Interviewer: The target is a STAS/SEC14 domain-containing protein from Sphingomonadales: MSAEFSIEADPSRDLIRIRMSGFFTQADLLEFLAARRDAHAELHCGPNQHLTLNDLREMKIQSQEMVDAFRAILADPLYRSRRLAFVVGPTLARTQLMRALDARNARCFEDRWTAEAWLHLESAEAA

The starting minibinder has 67 residues: NEEEERREKRRTRREIREVEREIRALERAIAATTDPAERERLEKELDEKQLILFILLMILYQNYPPN

Co-folded model of the target and the binder:
């Protein structure tokens, strides 16, 4: 079964929304890179000032080679976001991720609504 | 704040090491099994652990980028 993905920019919120599903090939990764470049071109903010939501609820990864490829692609400093939220399935969310993860700039969530709410928490109401 | 950052880093690294150990154990079990149904089950577990490792590494890199 081929992979499916979408990358959508929401420039009014400085947000990139990503959804990924299925089993990716090298060709799918190349398409993903081109789509990411195009989506980021729609943003109006400066480099690394955007937010990213990555919905992985349907994602499957079958080899270490693909894990390494995605790690490099998503960790690319050129596309590093100010805050990053992952949406994962309930089983995955109840495992090691929820115990490990309350990082200041990256978190995992069970649902998209909670993830987007967290992404838009800028600073305390101070300042 | 620096103490909180160190605690976050240690917690994330600990979870990464735990997942890495689980992956190695799964790889050994896959190599040892001769039952195709068991192999398929173990490979699905391995895929899940690899996704968990991927997310943990991304979070580590986001908070503590390489030099």
């Amino acid at each position: 079964m081929s992979a499916e993905f979408s990358i959508e920019a929401d420039p009014s919120r400085d947000l990139i929304r990503i959804r990924m599903s299925g089993f990716f090939t090298q060709a799918d990764l190349l398409e993903f890179l081109a789509a990411r470049r195009d989506a980021h071109a729609e943003l109006h903010c400066g480099p690394n000032q955007h937010l990213t939501l990555n919905d992985l609820r349907e994602m499957k990864i079958q080899s270490q080679e693909m894990v390494d490829a995605f790690r490099a692609i998503l960790a690319d400093p050129l596309y590093r976001s100010r805050r990053l939220a992952f949406v994962v399935g309930p089983t995955l969310a109840r495992t090691q991720l929820m115990r490990a993860l309350d990082a200041r700039n990256a978190r995992c969530f069970e649902d998209r609504w909670t993830a987007e709410a967290w992404l838009h928490l800028e600073s305390a109401e101070a300042a | 704040n620096e103490e909180e950052e160190r605690r976050e880093k240690r917690r994330t690294r600990r979870e990464i090491r735990e997942v890495e150990r689980e992956i190695r154990a799964l790889e050994r079990a896959i190599a040892a099994t001769t039952d195709p149904a068991e192999r398929e089950r173990l490979e699905k577990e391995l895929d899940e652990k690899q996704l968990i490792l991927f997310i943990l590494l991304m979070i580590l890199y986001q908070n503590y980028p390489p030099n």

Where do they meet?

Designer: The binder's second helix lies across a hydrophobic patch including target L56, F70, L74, F86, L92 and L97, bordered by R71, R80 and R104. Structures and binding outcomes here are all computed, not measured. Each candidate changes the best design so far, the parent, and replaces it only by outranking it.

Interviewer: Consider L to W at position 57. Worth it?

Designer: The leucine rests against target R71. No change in binding is expected, so the parent stays. Tryptophan meets the same arginine, its larger ring finding no additional partner.

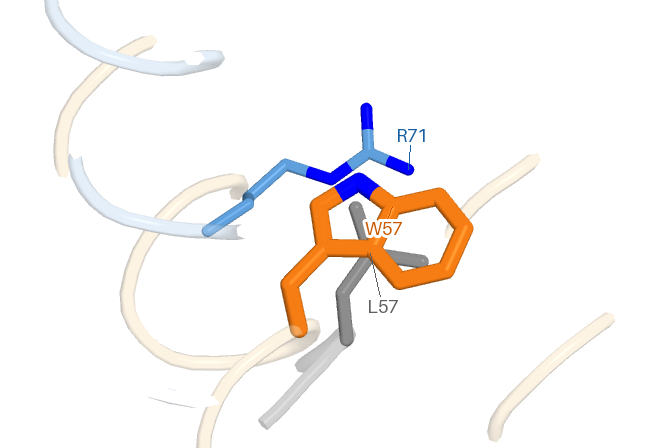
L to W at position 57 beside target R71, with the old side chain gray, the new one orange and target residues blue. Each close-up shows one of several predicted models, with close polar atoms joined by dashes; the description keeps to bonds found in a majority of the models.

Interviewer: Would D to Q at position 47 be an upgrade?

Designer: The aspartate touches target Q62. Yes, a predicted upgrade, and this becomes the parent. Glutamine reaches target F23, while binder Y61 and Q62 gain target A75 and A106 respectively. Shedding a charge beside a hydrophobic patch may help.

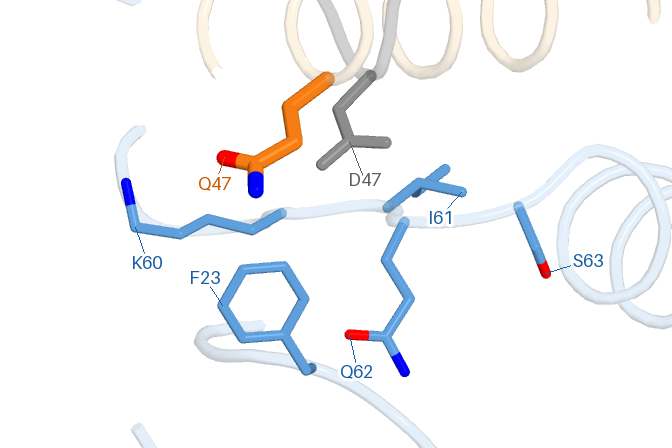
D to Q at position 47, with target F23, I61 and Q62.

Interviewer: Does E to D at position 20, with L to A at 56, affect binding?

Designer: The glutamate grazes target Q64, and the leucine lies on target L97. Predicted binding weakens. Aspartate finds no steady partner, alanine meets target L101, and binder I55 loses target L97. Reduced hydrophobic coverage could explain it, though neither change is isolated.

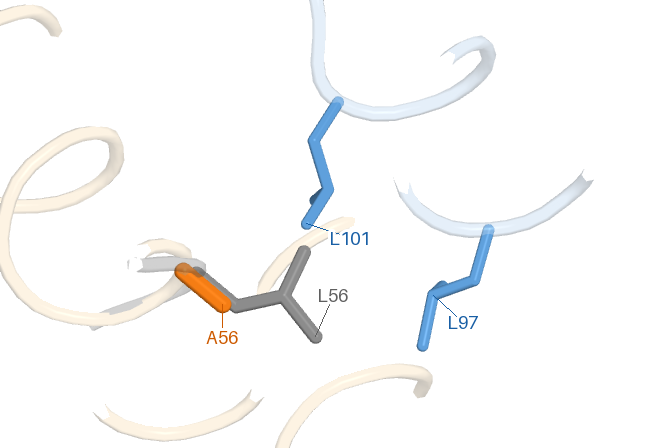
L to A at position 56, with target L97 and L101.

Interviewer: Do L to F at position 51 and N to H at 63 make a weaker binder?

Designer: The leucine contacts target M59 and I61; the asparagine hydrogen-bonds to target N105's backbone. Yes, weaker in the prediction. Phenylalanine meets target L56, I61, V88 and L92, while histidine bonds to target S81's backbone and touches R82 and L84. The binder shifts, losing contacts at positions 47, 50 and 54, so the rings may fit at their neighbors' expense.

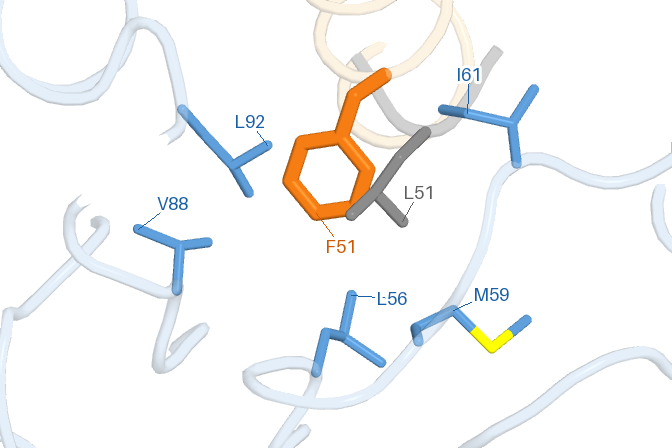
L to F at position 51, with target L56, I61, V88 and L92.

Interviewer: Where does L to T at position 57, with N to E at 63, land?

Designer: The old residues engage target R71 and N105's backbone, respectively. It is predicted to land below the parent. Threonine keeps R71, but E63 trades the N105 bond for a backbone bond with target R80. That loss, or threonine's poorer fit in a helix, could be responsible.

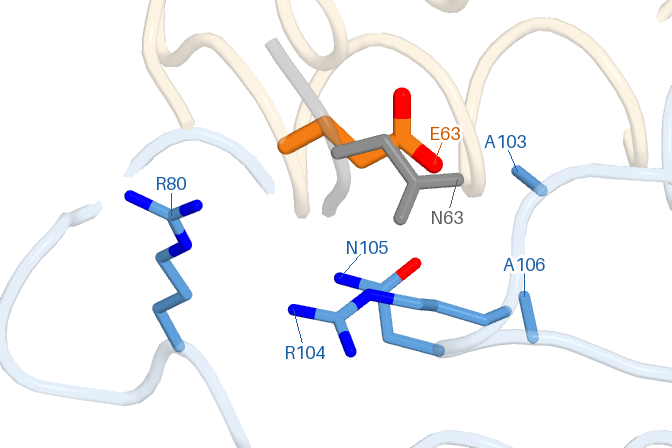
N to E at position 63, with target R80 and N105.

Interviewer: I need something at least as good as the parent. Does E to A at position 22 qualify?

Designer: The glutamate only brushes target Q96. Yes, a computed match, though not carried forward. Alanine makes no steady contact, and gains and losses elsewhere seem to balance.

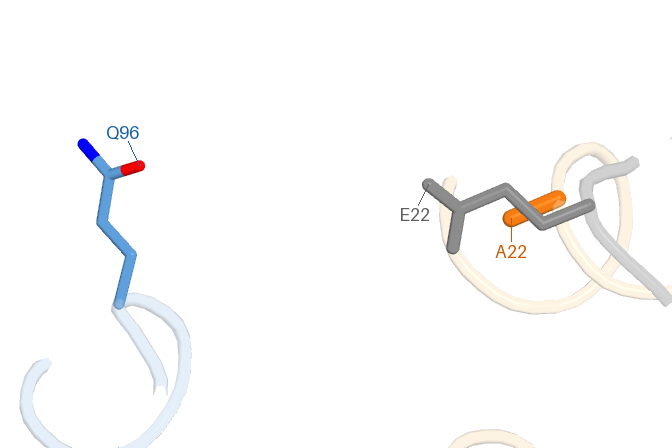
E to A at position 22, with target Q96.

Interviewer: Is E to S at position 22, with P to L at 65, worthwhile?

Designer: Besides the glutamate's glancing contact, the proline leans on target R80. No gain or loss is predicted. Serine has no steady partner and leucine just skims R80, suggesting that both positions are peripheral.

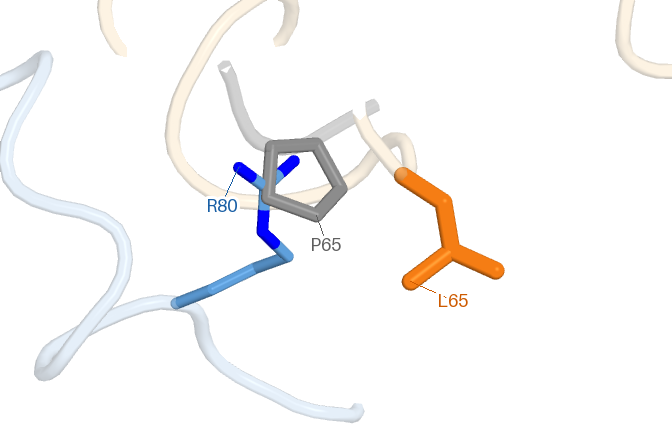
P to L at position 65 near target R80, with the old binder laid onto the new pose.

Interviewer: Suppose we take L to I at position 51 and L to W at 57. An upgrade?

Designer: L51 sits against target M59 and I61, and L57 against target R71. Yes, a large predicted upgrade, giving a new parent. The binder repositions: isoleucine meets target L56 and L92, and tryptophan spans target V67, R71 and L74. Binder E8, E15 and E43 also gain contacts. Tryptophan alone is neutral on the starting design, so its broader coverage may depend on this pose, but isoleucine's share is never isolated.

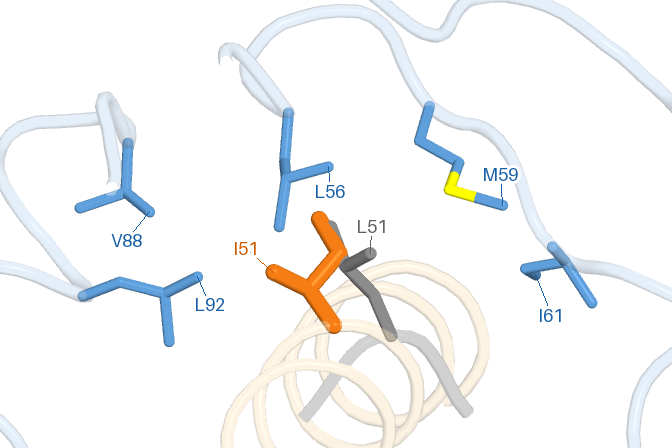
L to I at position 51, with target L56, M59, I61 and L92.

Interviewer: Do Q to N at position 62 and N to F at 63 affect binding?

Designer: The glutamine shares a backbone hydrogen bond with target S81. The asparagine touches target L84 and N105 and bonds to R104's backbone. Predicted binding improves, and both changes join the parent. N62 bonds to S81's backbone and nestles against target R80 and L84, while F63 covers target R83, L84 and N105. The pair plausibly buries L84 better.

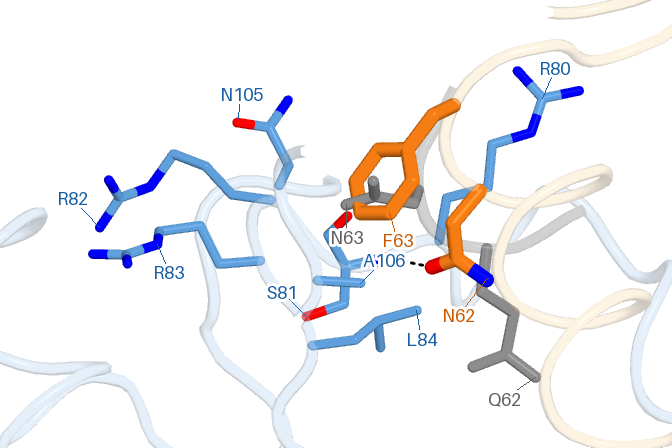
Q to N at position 62 and N to F at 63, with target R80, S81, R83, L84 and N105.

Interviewer: Does I to M at position 55 weaken it?

Designer: The isoleucine sits among target L56, F86 and M98. Not weaker, just equivalent in the model. Methionine keeps those and adds target V88, while binder I52 loses M98. Either hydrophobic shape seems to suit the pocket.

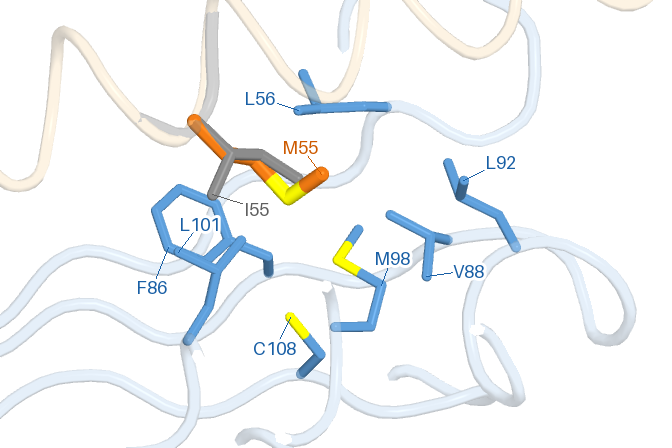
I to M at position 55, with target L56, F86, V88 and M98.

Interviewer: Where does L to I at position 53 land?

Designer: The leucine hardly reaches target V67. The candidate is predicted on par with the parent. Isoleucine has no steady contact and binder Q50 picks up V67, so little seems to depend on this side chain.

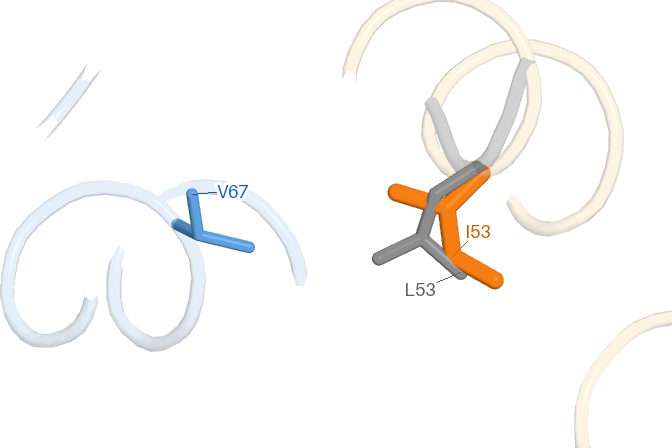
L to I at position 53, with target V67.

Interviewer: Does I to V at position 51 at least equal the parent?

Designer: The isoleucine contacts target L56 and L92. Yes, it is expected to match. Valine keeps both, so a smaller branched side chain apparently suffices, although binder E20 loses its salt bridge to target R71.

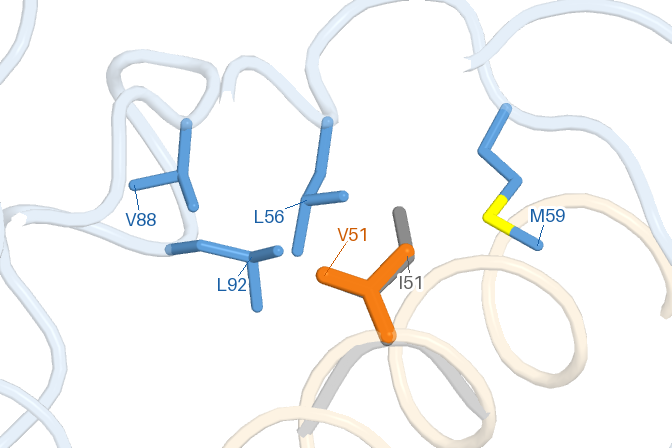
I to V at position 51, with target L56 and L92.

Interviewer: What about E to K at position 27 and Q to N at 47? Worth it?

Designer: The glutamate grazes target Q64. The glutamine now bonds to target M59's backbone and lies along K60 and I61. Not for binding, with no change expected. Lysine hydrogen-bonds to Q64 and asparagine preserves glutamine's contacts, while binder E43 loses target I61. An exposed hydrogen bond competes with water and may add little.

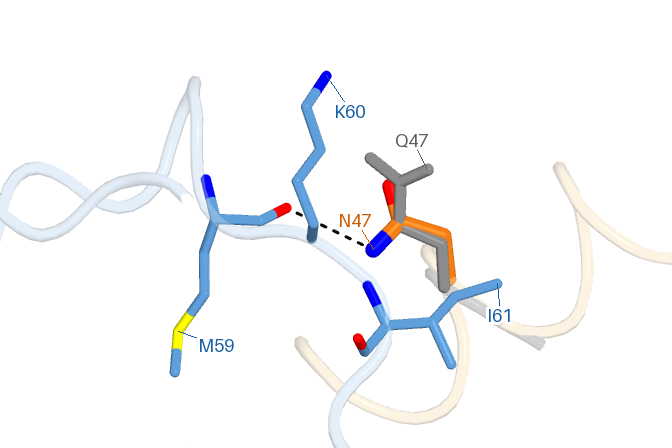
Q to N at position 47, with target M59, K60 and I61.

Interviewer: Would Q to V at position 47, with M to W at 58, be an upgrade?

Designer: The glutamine holds target M59, K60 and I61; the methionine touches target L74 and F86. More of a wash, as modelled. Tryptophan adds target I18, T52, N54 and L84, but valine drops the hydrogen bond, and binder W57 and I59 lose target L74 and F86 respectively. The gains and losses may cancel.

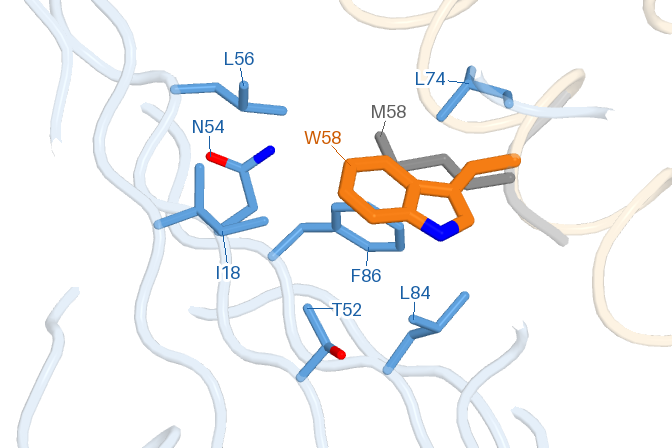
M to W at position 58, with target I18, T52, N54, L74, L84 and F86.

Interviewer: Does N to R at position 62 affect binding?

Designer: The asparagine touches target R80 and L84 and bonds to S81's backbone. It seems to: computed binding weakens. Arginine keeps L84 but bonds to target R82's backbone instead, and binder F63 loses target L84 and N105. A long, positive side chain probably fits poorly among these arginines and disturbs its neighbor.

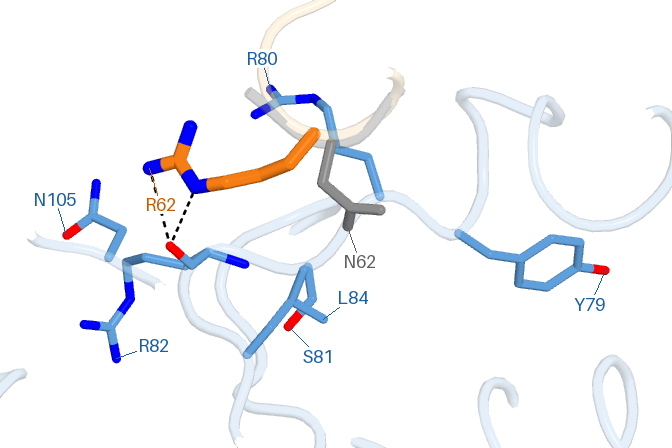
N to R at position 62, with target R80, S81, R82 and L84.

Interviewer: Does E to F at both positions 20 and 43 make a weaker binder?

Designer: E20 forms a salt bridge with target R71, and E43 touches target I61. No, predicted binding is equivalent. F20 has no steady partner, F43 keeps I61, and binder Q47 loses its hydrogen bond. The salt bridge looks dispensable.

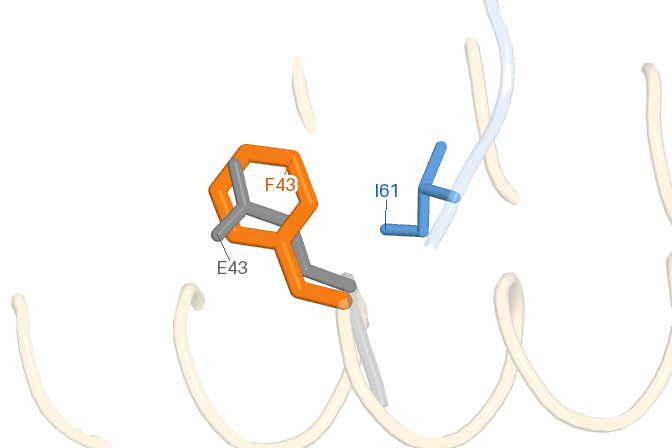
E to F at position 43, with target I61.

Interviewer: Which design is best overall?

Designer: The one carrying Q47, I51, W57, N62 and F63, with a confidently modelled interface and far better predicted binding than the start: NEEEERREKRRTRREIREVEREIRALERAIAATTDPAERERLEKELQEKQIILFILWMILYNFYPPN

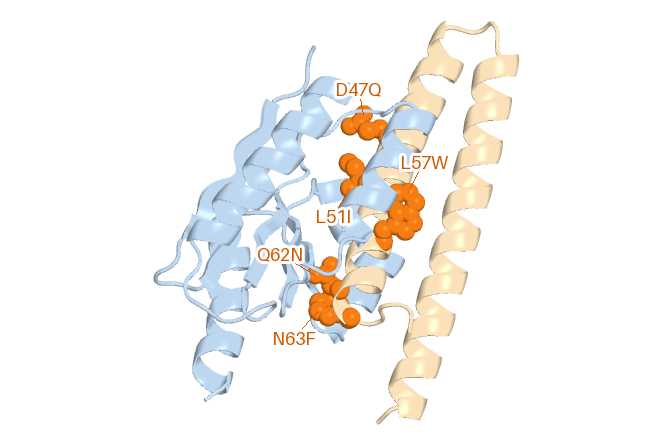
The final complex, with the target pale blue, the binder pale orange and side chains that differ from the start as orange spheres.

Interviewer: So what does this target want?

Designer: The predictions favor a hydrophobic face on the second helix. Binder I51, I52, I55, L56 and I59 cover the patch around target L56, F86, L92, M98 and L101, while F54, W57, M58 and Y61 cover target V67, F70, R71 and L74. Isoleucine or valine suits 51, and isoleucine or methionine suits 55. They also favor a neutral residue at 47, and a compact amide at 62 paired with phenylalanine at 63, over target L84.

Avoid arginine at 62. Be wary of alanine at 56, phenylalanine at 51, threonine at 57, and histidine or glutamate at 63, though each appears only in a paired change, as does aspartate at 20. Positions 22, 27, 53 and 65 seem to offer little, and extra contacts alone do not ensure better predicted binding.